Student: The target is an anti-sigma factor antagonist from Pseudomonadota. Where does the antibody Fv sit on it?

Tutor: On a largely hydrophobic helical surface bearing two arginines, and on neighbouring loops that include acidic residues. All the structures and binding effects here are computed predictions, not laboratory measurements.

Student: These are the sequences, numbered sequentially along each chain.

Target: MSIELEAFPRDGMTVVVVKGEIDGSSAPKLQEKILPLLQNDSALVLDLGAVSYMSSAGLRMLLLLYRHAASHNGRVAIAGLAESIRDTMEITGFLKFFTVANSVDEALQTLKKG

Starting design: VH: QVQLQESGPGLVKPSETLSLTCTVSGFSVTSYDLHWVRQAPGKGLEWLGVIYSKGSTDYNTPFTSRLTISVDTSKNQFSLKLSSVTAADTAVYYCARSKYGYFEHWGQGTLVTVSS VL: EIVLTQSPDFQSVTPKEKVTITCRASQSVVLLLHWYQQKPDQSPKLLIKHISTLASGIPSRFSGSGSGTDFTLTINSLEAEDAATYYCQQSLESPLTFGQGTKLEIK

Modelled complex:
Amino acid sequence: MSIELEAFPRDGMTVVVVKGEIDGSSAPKLQEKILPLLQNDSALVLDLGAVSYMSSAGLRMLLLLYRHAASHNGRVAIAGLAESIRDTMEITGFLKFFTVANSVDEALQTLKKG
Amino acid sequence: QVQLQESGPGLVKPSETLSLTCTVSGFSVTSYDLHWVRQAPGKGLEWLGVIYSKGSTDYNTPFTSRLTISVDTSKNQFSLKLSSVTAADTAVYYCARSKYGYFEHWGQGTLVTVSS
Amino acid sequence: EIVLTQSPDFQSVTPKEKVTITCRASQSVVLLLHWYQQKPDQSPKLLIKHISTLASGIPSRFSGSGSGTDFTLTINSLEAEDAATYYCQQSLESPLTFGQGTKLEIK
Repeated sequence: MSIELEAFPRDGMTVVVVKGEIDGSSAPKLQEKILPLLQNDSALVLDLGAVSYMSSAGLRMLLLLYRHAASHNGRVAIAGLAESIRDTMEITGFLKFFTVANSVDEALQTLKKG
Repeated sequence: QVQLQESGPGLVKPSETLSLTCTVSGFSVTSYDLHWVRQAPGKGLEWLGVIYSKGSTDYNTPFTSRLTISVDTSKNQFSLKLSSVTAADTAVYYCARSKYGYFEHWGQGTLVTVSS
Repeated sequence: EIVLTQSPDFQSVTPKEKVTITCRASQSVVLLLHWYQQKPDQSPKLLIKHISTLASGIPSRFSGSGSGTDFTLTINSLEAEDAATYYCQQSLESPLTFGQGTKLEIK
């Protein structure tokens, strides 16, 4: 399944929109494109509203993004998680490491206040 | 009942290809991530690689040129082929499944000896 | 590659003692740190997932703790059946890696 990624500036932050399925083949490619956007003191909103499936490799990628952001004094918020993915992240204890919002607008507001 | 069982030759000659099959029951090979892990006699555990539920693979760095993991959905099996083996490949080989990167279910393990 | 270093390599222990095994990661694994028990001639058995969550059927005398790079497996009152080799494993980064193992024997 092809994966699509688009990044653009908004409100002084970067919004990254991901579309498709995140699995063992696509997760490394996304990681290569997203990690450079997590500059020192930067903020990024990861919009997953068009992500239909996320494997364990995808969940691992999110944790790698978190670790990278933490080491560079950056901030990452996740917007638009499908209910099934959000539930999996909650049950596994992954969700507590992320700022999670229902929409990109909400995520941007949360990151501004922080 | 989730079960995994390794099968294949116990003796392989140097330079040949080690070939193992893991037969699974209680789940579909397309529903979980399927791994091979080995343990040389008296040594620790070494992860070899995975085939993800959607079919992509990821191999430990030393094995990228020699290892193939594949699935046969019609037989509910997955397999390992390791080419150009040496005595250093002598080990107990385990198949295991995961969903979140930890190995909740393991096969019994099968010893493969590489010797002339 | 994330290297996991366990301490000690070997420990001779008395029943009913508290036993502590450590695992140190060369980089943060966030929460993706797991523990296994392996008895001679057996497959590894999952004890603990995600630092501290006991796997199904594992006795409450086992516990896990830690964060980031430093992790501990504790056996609060050792039983004879706990003599085994213990491994930590990380699942944050490929390749997945195990610690070198800690062998516990009964005095």

The first round is light-chain L32V. What happens?

Tutor: L32 rests against target L63 and F94. With valine, predicted binding is greatly reduced. No reliable pose emerges, but valine may be too short to reach that pair.

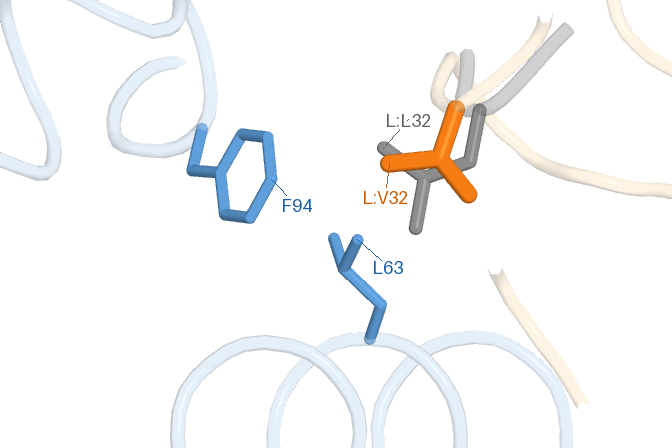
Light-chain L32V beside target L63 and F94, with the old side chain gray, the new one orange and target residues blue. Dashes in these pictures mark polar contacts in a single prediction; a bond that most other predictions lack is treated as absent in the text.

Student: What about light-chain E93D?

Tutor: E93 touches target L64 and forms a salt bridge with target R67. Aspartate comes out far behind in the prediction, with no dependable pose. The charge is the same, so reach probably matters.

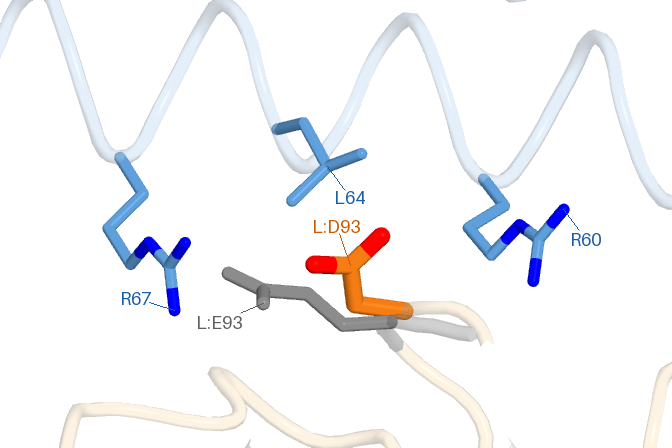
Light-chain E93D laid onto the earlier pose, near target R60, L64 and R67.

Student: And light-chain E93S?

Tutor: This replaces the same partner of target L64 and R67, and the modelled interaction gets weaker. The antibody sits differently and serine makes no lasting contact, suggesting that glutamate helps hold the orientation.

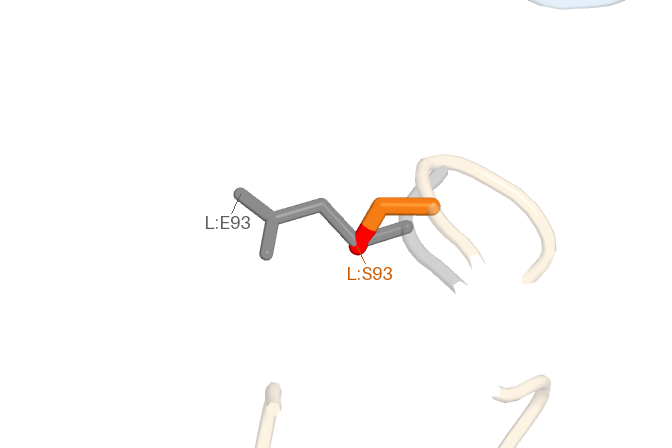
Light-chain E93S, with the old binder laid onto the new pose.

Student: How does light-chain L32Y fare?

Tutor: Giving up the leucine against target L63 and F94 is again predicted to diminish binding sharply. The placement is uncertain. Since smaller valine and larger tyrosine both lose, the spot seems to suit leucine's shape.

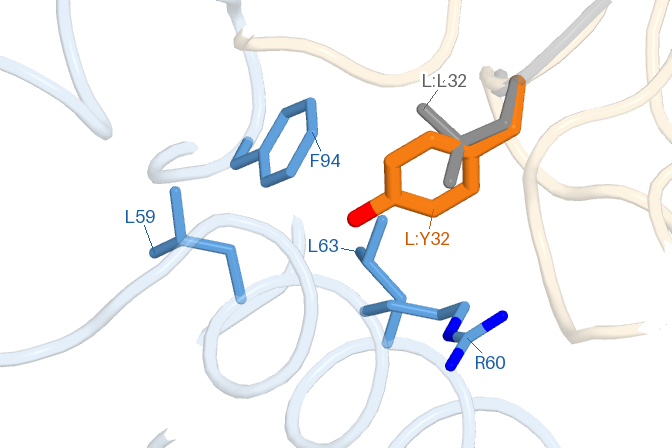
Light-chain L32Y laid onto the earlier pose, near target L59, R60, L63 and F94.

Student: Next come heavy-chain S56E and Y100N together.

Tutor: Heavy-chain S56 touches target S25 and hydrogen-bonds to its backbone, while Y100 lies against target L59, T88 and T92. The pair comes out far behind in the prediction, without a trustworthy pose. Losing the aromatic packing is a plausible cause, though this round cannot separate the mutations.

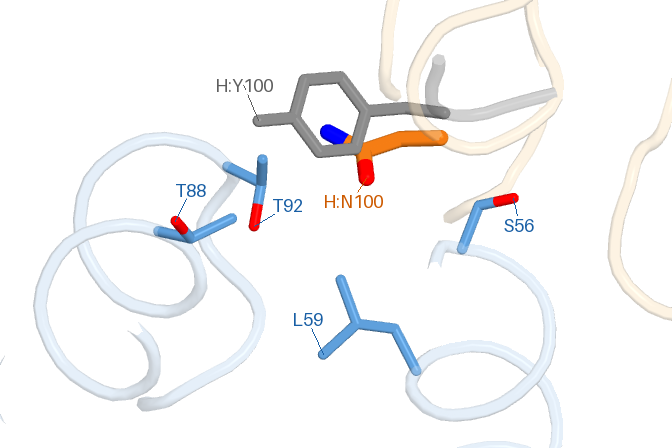
Heavy-chain Y100N with target S56, L59, T88 and T92.

Student: What does heavy-chain K54H do?

Tutor: K54 makes a salt bridge with target E21 and leans on target Y53. The modelled interaction gets much weaker, and no clear pose forms. Histidine is shorter and mostly neutral, so it probably cannot maintain the bridge.

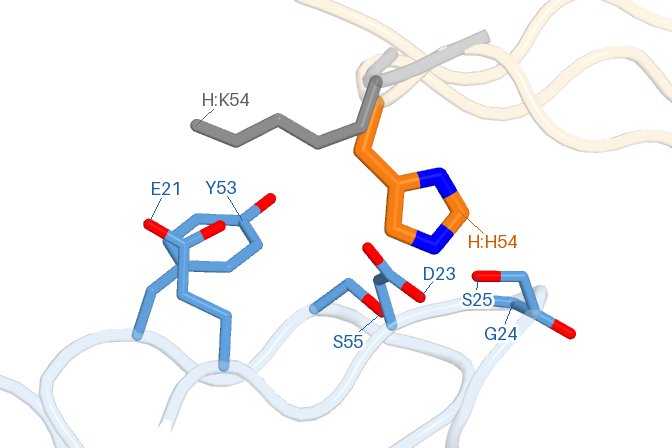
Heavy-chain K54H laid onto the earlier pose, near target E21, D23 and Y53.

Student: And heavy-chain S56E with light-chain S94L?

Tutor: The heavy-chain serine contacts target S25, and the light-chain serine only grazes target R60. Predicted binding is greatly improved, so this replaces the starting design as the current lead. Light-chain L94 now packs against R60. Heavy-chain E56 touches and hydrogen-bonds to S25, despite lying near the like charge of target D23, and heavy-chain K54 gains a salt bridge to D23.

Either mutation could be responsible, through added packing or reorganized loop contacts. Because S56E is tolerated here, Y100N looks the likelier cause of the earlier loss.

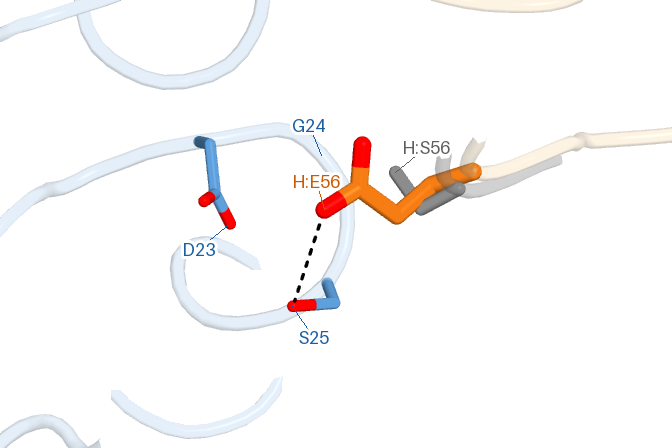
Heavy-chain S56E with target D23, G24 and S25.

Student: What follows from heavy-chain E104D?

Tutor: E104, in CDR-H3, has no persistent contact with the target. The mutation is predicted to boost binding and joins the current lead. Aspartate makes no steady contact either, and light-chain E93 stops touching target L64, so the contacts do not explain the gain.

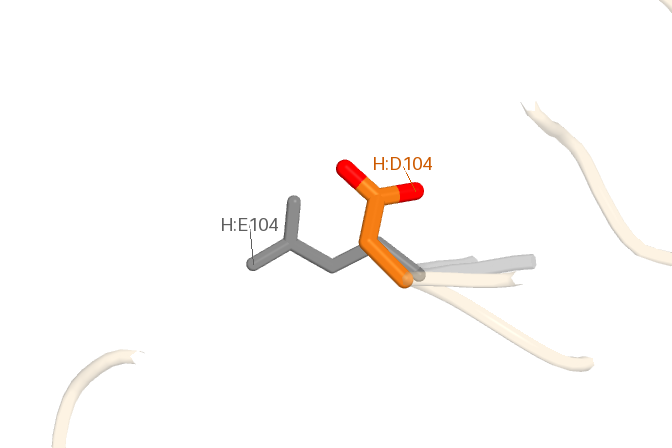
Heavy-chain E104D, with no target residue close enough to draw.

Student: How about heavy-chain K54S?

Tutor: The lysine now bridges target E21 and D23 and rests on target Y53. Serine comes out far behind in the prediction. Its pose is unresolved, but a small neutral side chain would presumably forfeit those bridges.

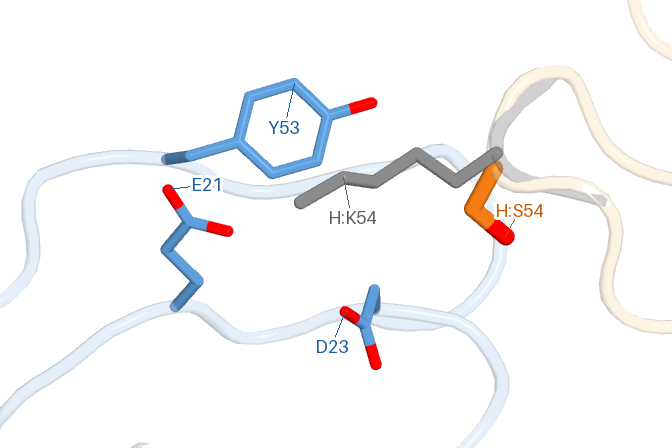
Heavy-chain K54S laid onto the earlier pose, near target E21, D23 and Y53.

Student: And heavy-chain Y52H?

Tutor: Y52 hydrogen-bonds to target R60. Predicted binding is greatly reduced, with no convincing placement. The smaller ring may not reproduce tyrosine's reach.

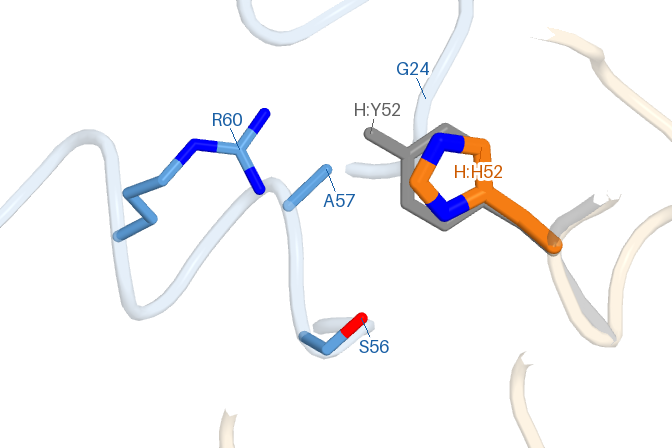
Heavy-chain Y52H laid onto the earlier pose, near target G24, S56, A57 and R60.

Student: What happens with light-chain S91D?

Tutor: S91 just brushes target R60. The modelled interaction gets weaker. Aspartate also only brushes R60, and light-chain E93 loses its packing against target R67. The new charge may pay for shedding water without earning a salt bridge.

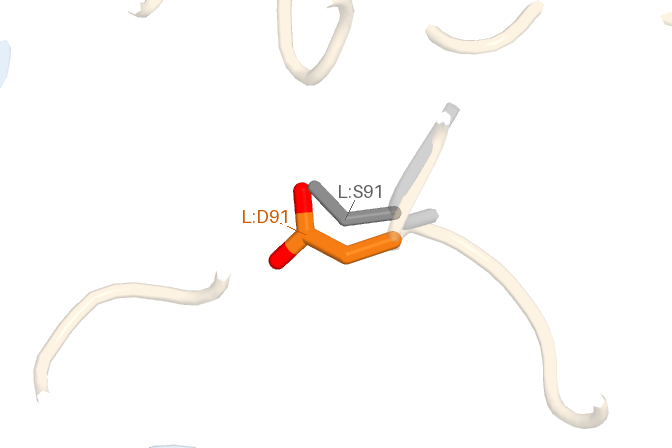
Light-chain S91D, with no target residue near enough to show.

Student: Then light-chain L31Y?

Tutor: L31 nestles among target L63, G93, F94 and F97. Tyrosine is predicted to diminish binding greatly. It keeps those contacts and adds hydrogen bonds to the backbone of target T92 and F94, while light-chain E93 regains target L64. However, light-chain L32 loses target F94, heavy-chain K54 loses its bridge to target D23, and heavy-chain E56 stops packing against target S25. The bulkier ring probably shifts the wider interface, outweighing its local gains.

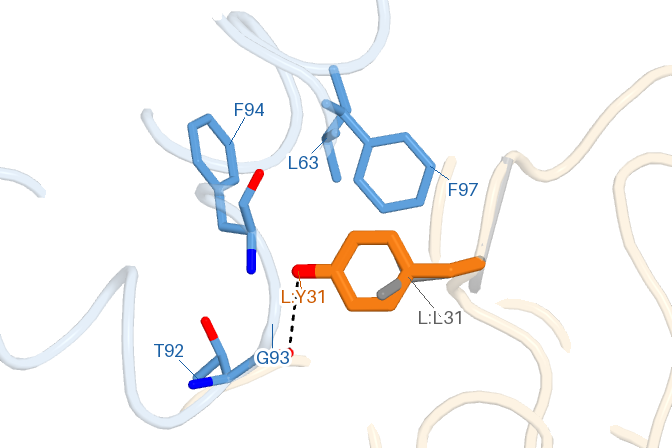
Light-chain L31Y with target L63, T92, G93, F94 and F97.

Student: What about heavy-chain Y52D?

Tutor: This replaces the tyrosine bonded to target R60, and predicted binding is reduced. Aspartate merely skims target G24, while light-chain E93 trades packing on target R67 for L64. Like histidine, aspartate may be too short, even though its charge complements R60.

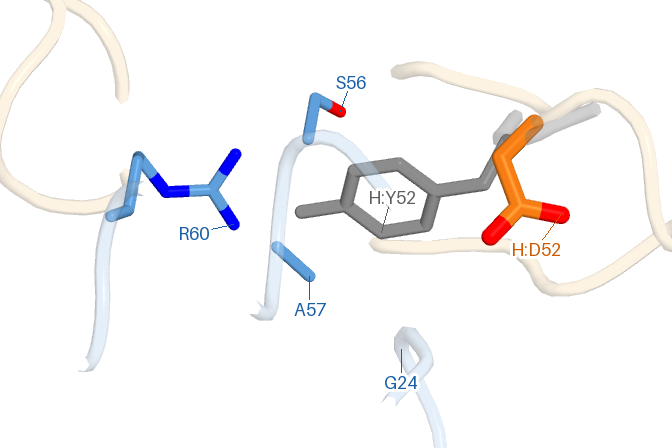
Heavy-chain Y52D with target G24, S56, A57 and R60.

Student: And heavy-chain S53E?

Tutor: The serine scarcely reaches target Y53. Glutamate comes out ahead in the prediction and is kept in the current lead. It hydrogen-bonds to that tyrosine, probably because its longer side chain spans the gap.

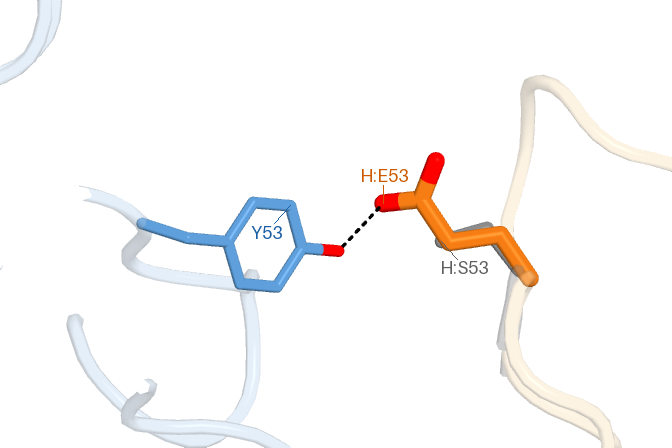
Heavy-chain S53E with target Y53.

Student: How do heavy-chain K54R and Y100K fare together?

Tutor: K54 bridges target E21 and D23 and packs against D23 and Y53; Y100 covers target L59, T88 and T92. The modelled interaction gets much weaker. Arginine keeps only E21 and Y53, and the new lysine only T92. Light-chain H50 loses target F94, although heavy-chain E56 picks up target D23 and light-chain E93 target L64. Lost aromatic packing and poorer charge pairing could both contribute.

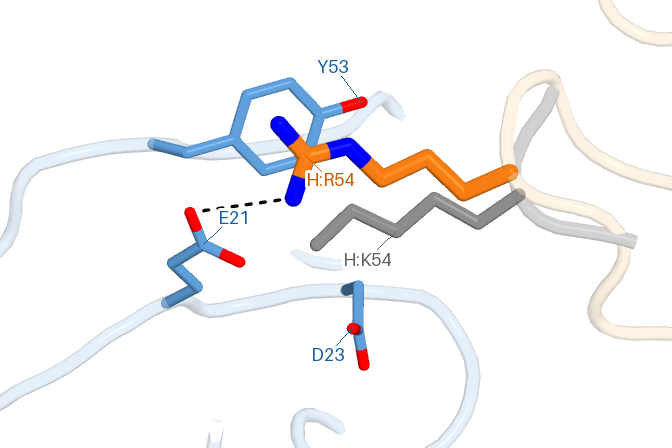
Heavy-chain K54R with target E21, D23 and Y53.

Student: What about light-chain L92F with L94Y?

Tutor: L92 contacts target L63, L64 and R67, and L94 lies against target R60. Predicted binding is sharply reduced, leaving no reliable pose. The aromatic rings may crowd the helix, but neither can be blamed individually.

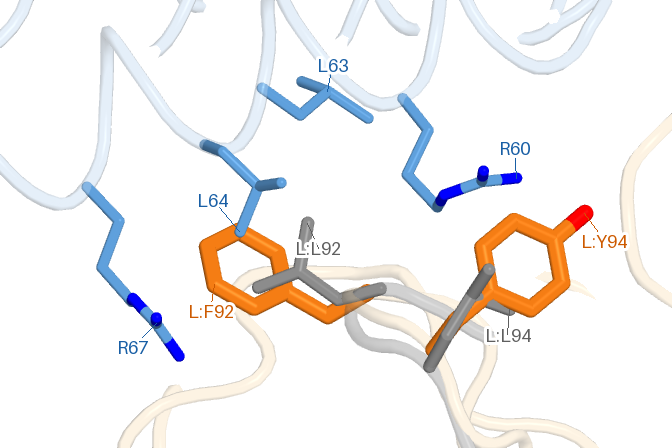
Light-chain L92F and L94Y laid onto the earlier pose, near target R60, L63, L64 and R67.

Student: And heavy-chain K54L with light-chain Q27E?

Tutor: K54 engages target E21, D23 and Y53, while Q27 hydrogen-bonds to target R67. The pair comes out behind in the prediction. Light-chain E27 forms a salt bridge with R67, but heavy-chain L54 retains only packing against D23, and heavy-chain Y52 loses target G24. The new bridge apparently does not make up for the lysine's lost contacts.

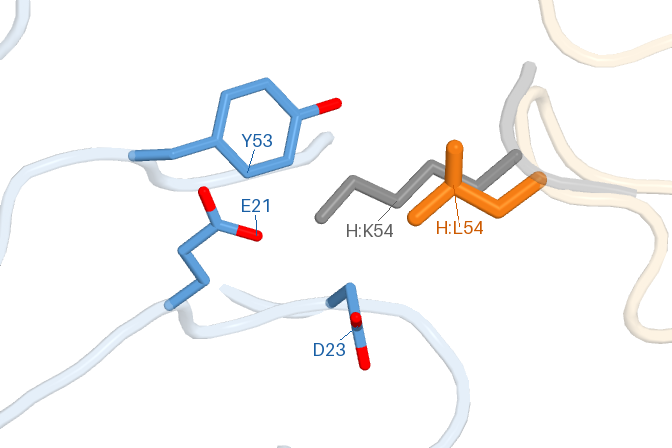
Heavy-chain K54L with target E21, D23 and Y53.

Student: Which design is best overall?

Tutor: The one carrying heavy-chain S53E, S56E and E104D with light-chain S94L. Its predicted binding is greatly improved over the start, and its interface is modelled with confidence.

Final design: VH: QVQLQESGPGLVKPSETLSLTCTVSGFSVTSYDLHWVRQAPGKGLEWLGVIYEKGETDYNTPFTSRLTISVDTSKNQFSLKLSSVTAADTAVYYCARSKYGYFDHWGQGTLVTVSS VL: EIVLTQSPDFQSVTPKEKVTITCRASQSVVLLLHWYQQKPDQSPKLLIKHISTLASGIPSRFSGSGSGTDFTLTINSLEAEDAATYYCQQSLELPLTFGQGTKLEIK

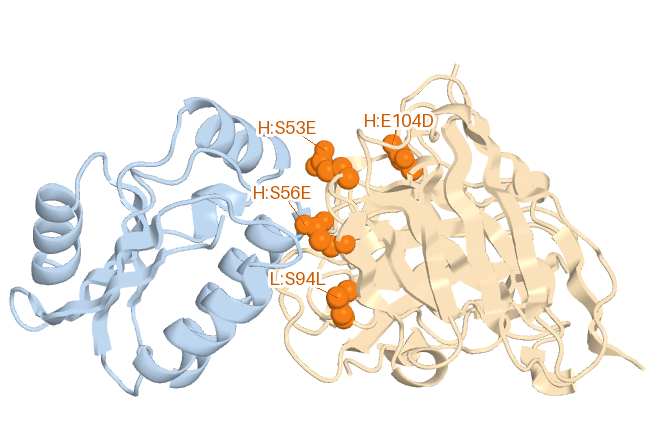
The final complex, with the target pale blue, the binder pale orange and side chains that differ from the start as orange spheres.

Student: So what does this target want from a binder?

Tutor: At the target's loops, the predictions favor lysine at heavy-chain 54 to pair with target E21 and D23, and glutamate at heavy-chain 53 to reach target Y53. On the helices, they favor leucines at light-chain 31 and 32 against target L63 and F94, tyrosine at heavy-chain 52 for target R60, and glutamate at light-chain 93 for target R67.

Heavy-chain Y100 and E56 and light-chain L92 and L94 also belong to the favored interface, though their evidence comes from paired mutations. Heavy-chain D104 is preferred for no visible reason.

The predictions argue against shortening the side chains that reach charged partners, putting aromatic rings in place of the light-chain leucines, and adding an unpaired acid at light-chain 91. A new hydrogen bond or salt bridge seems to pay only when the surrounding contacts survive.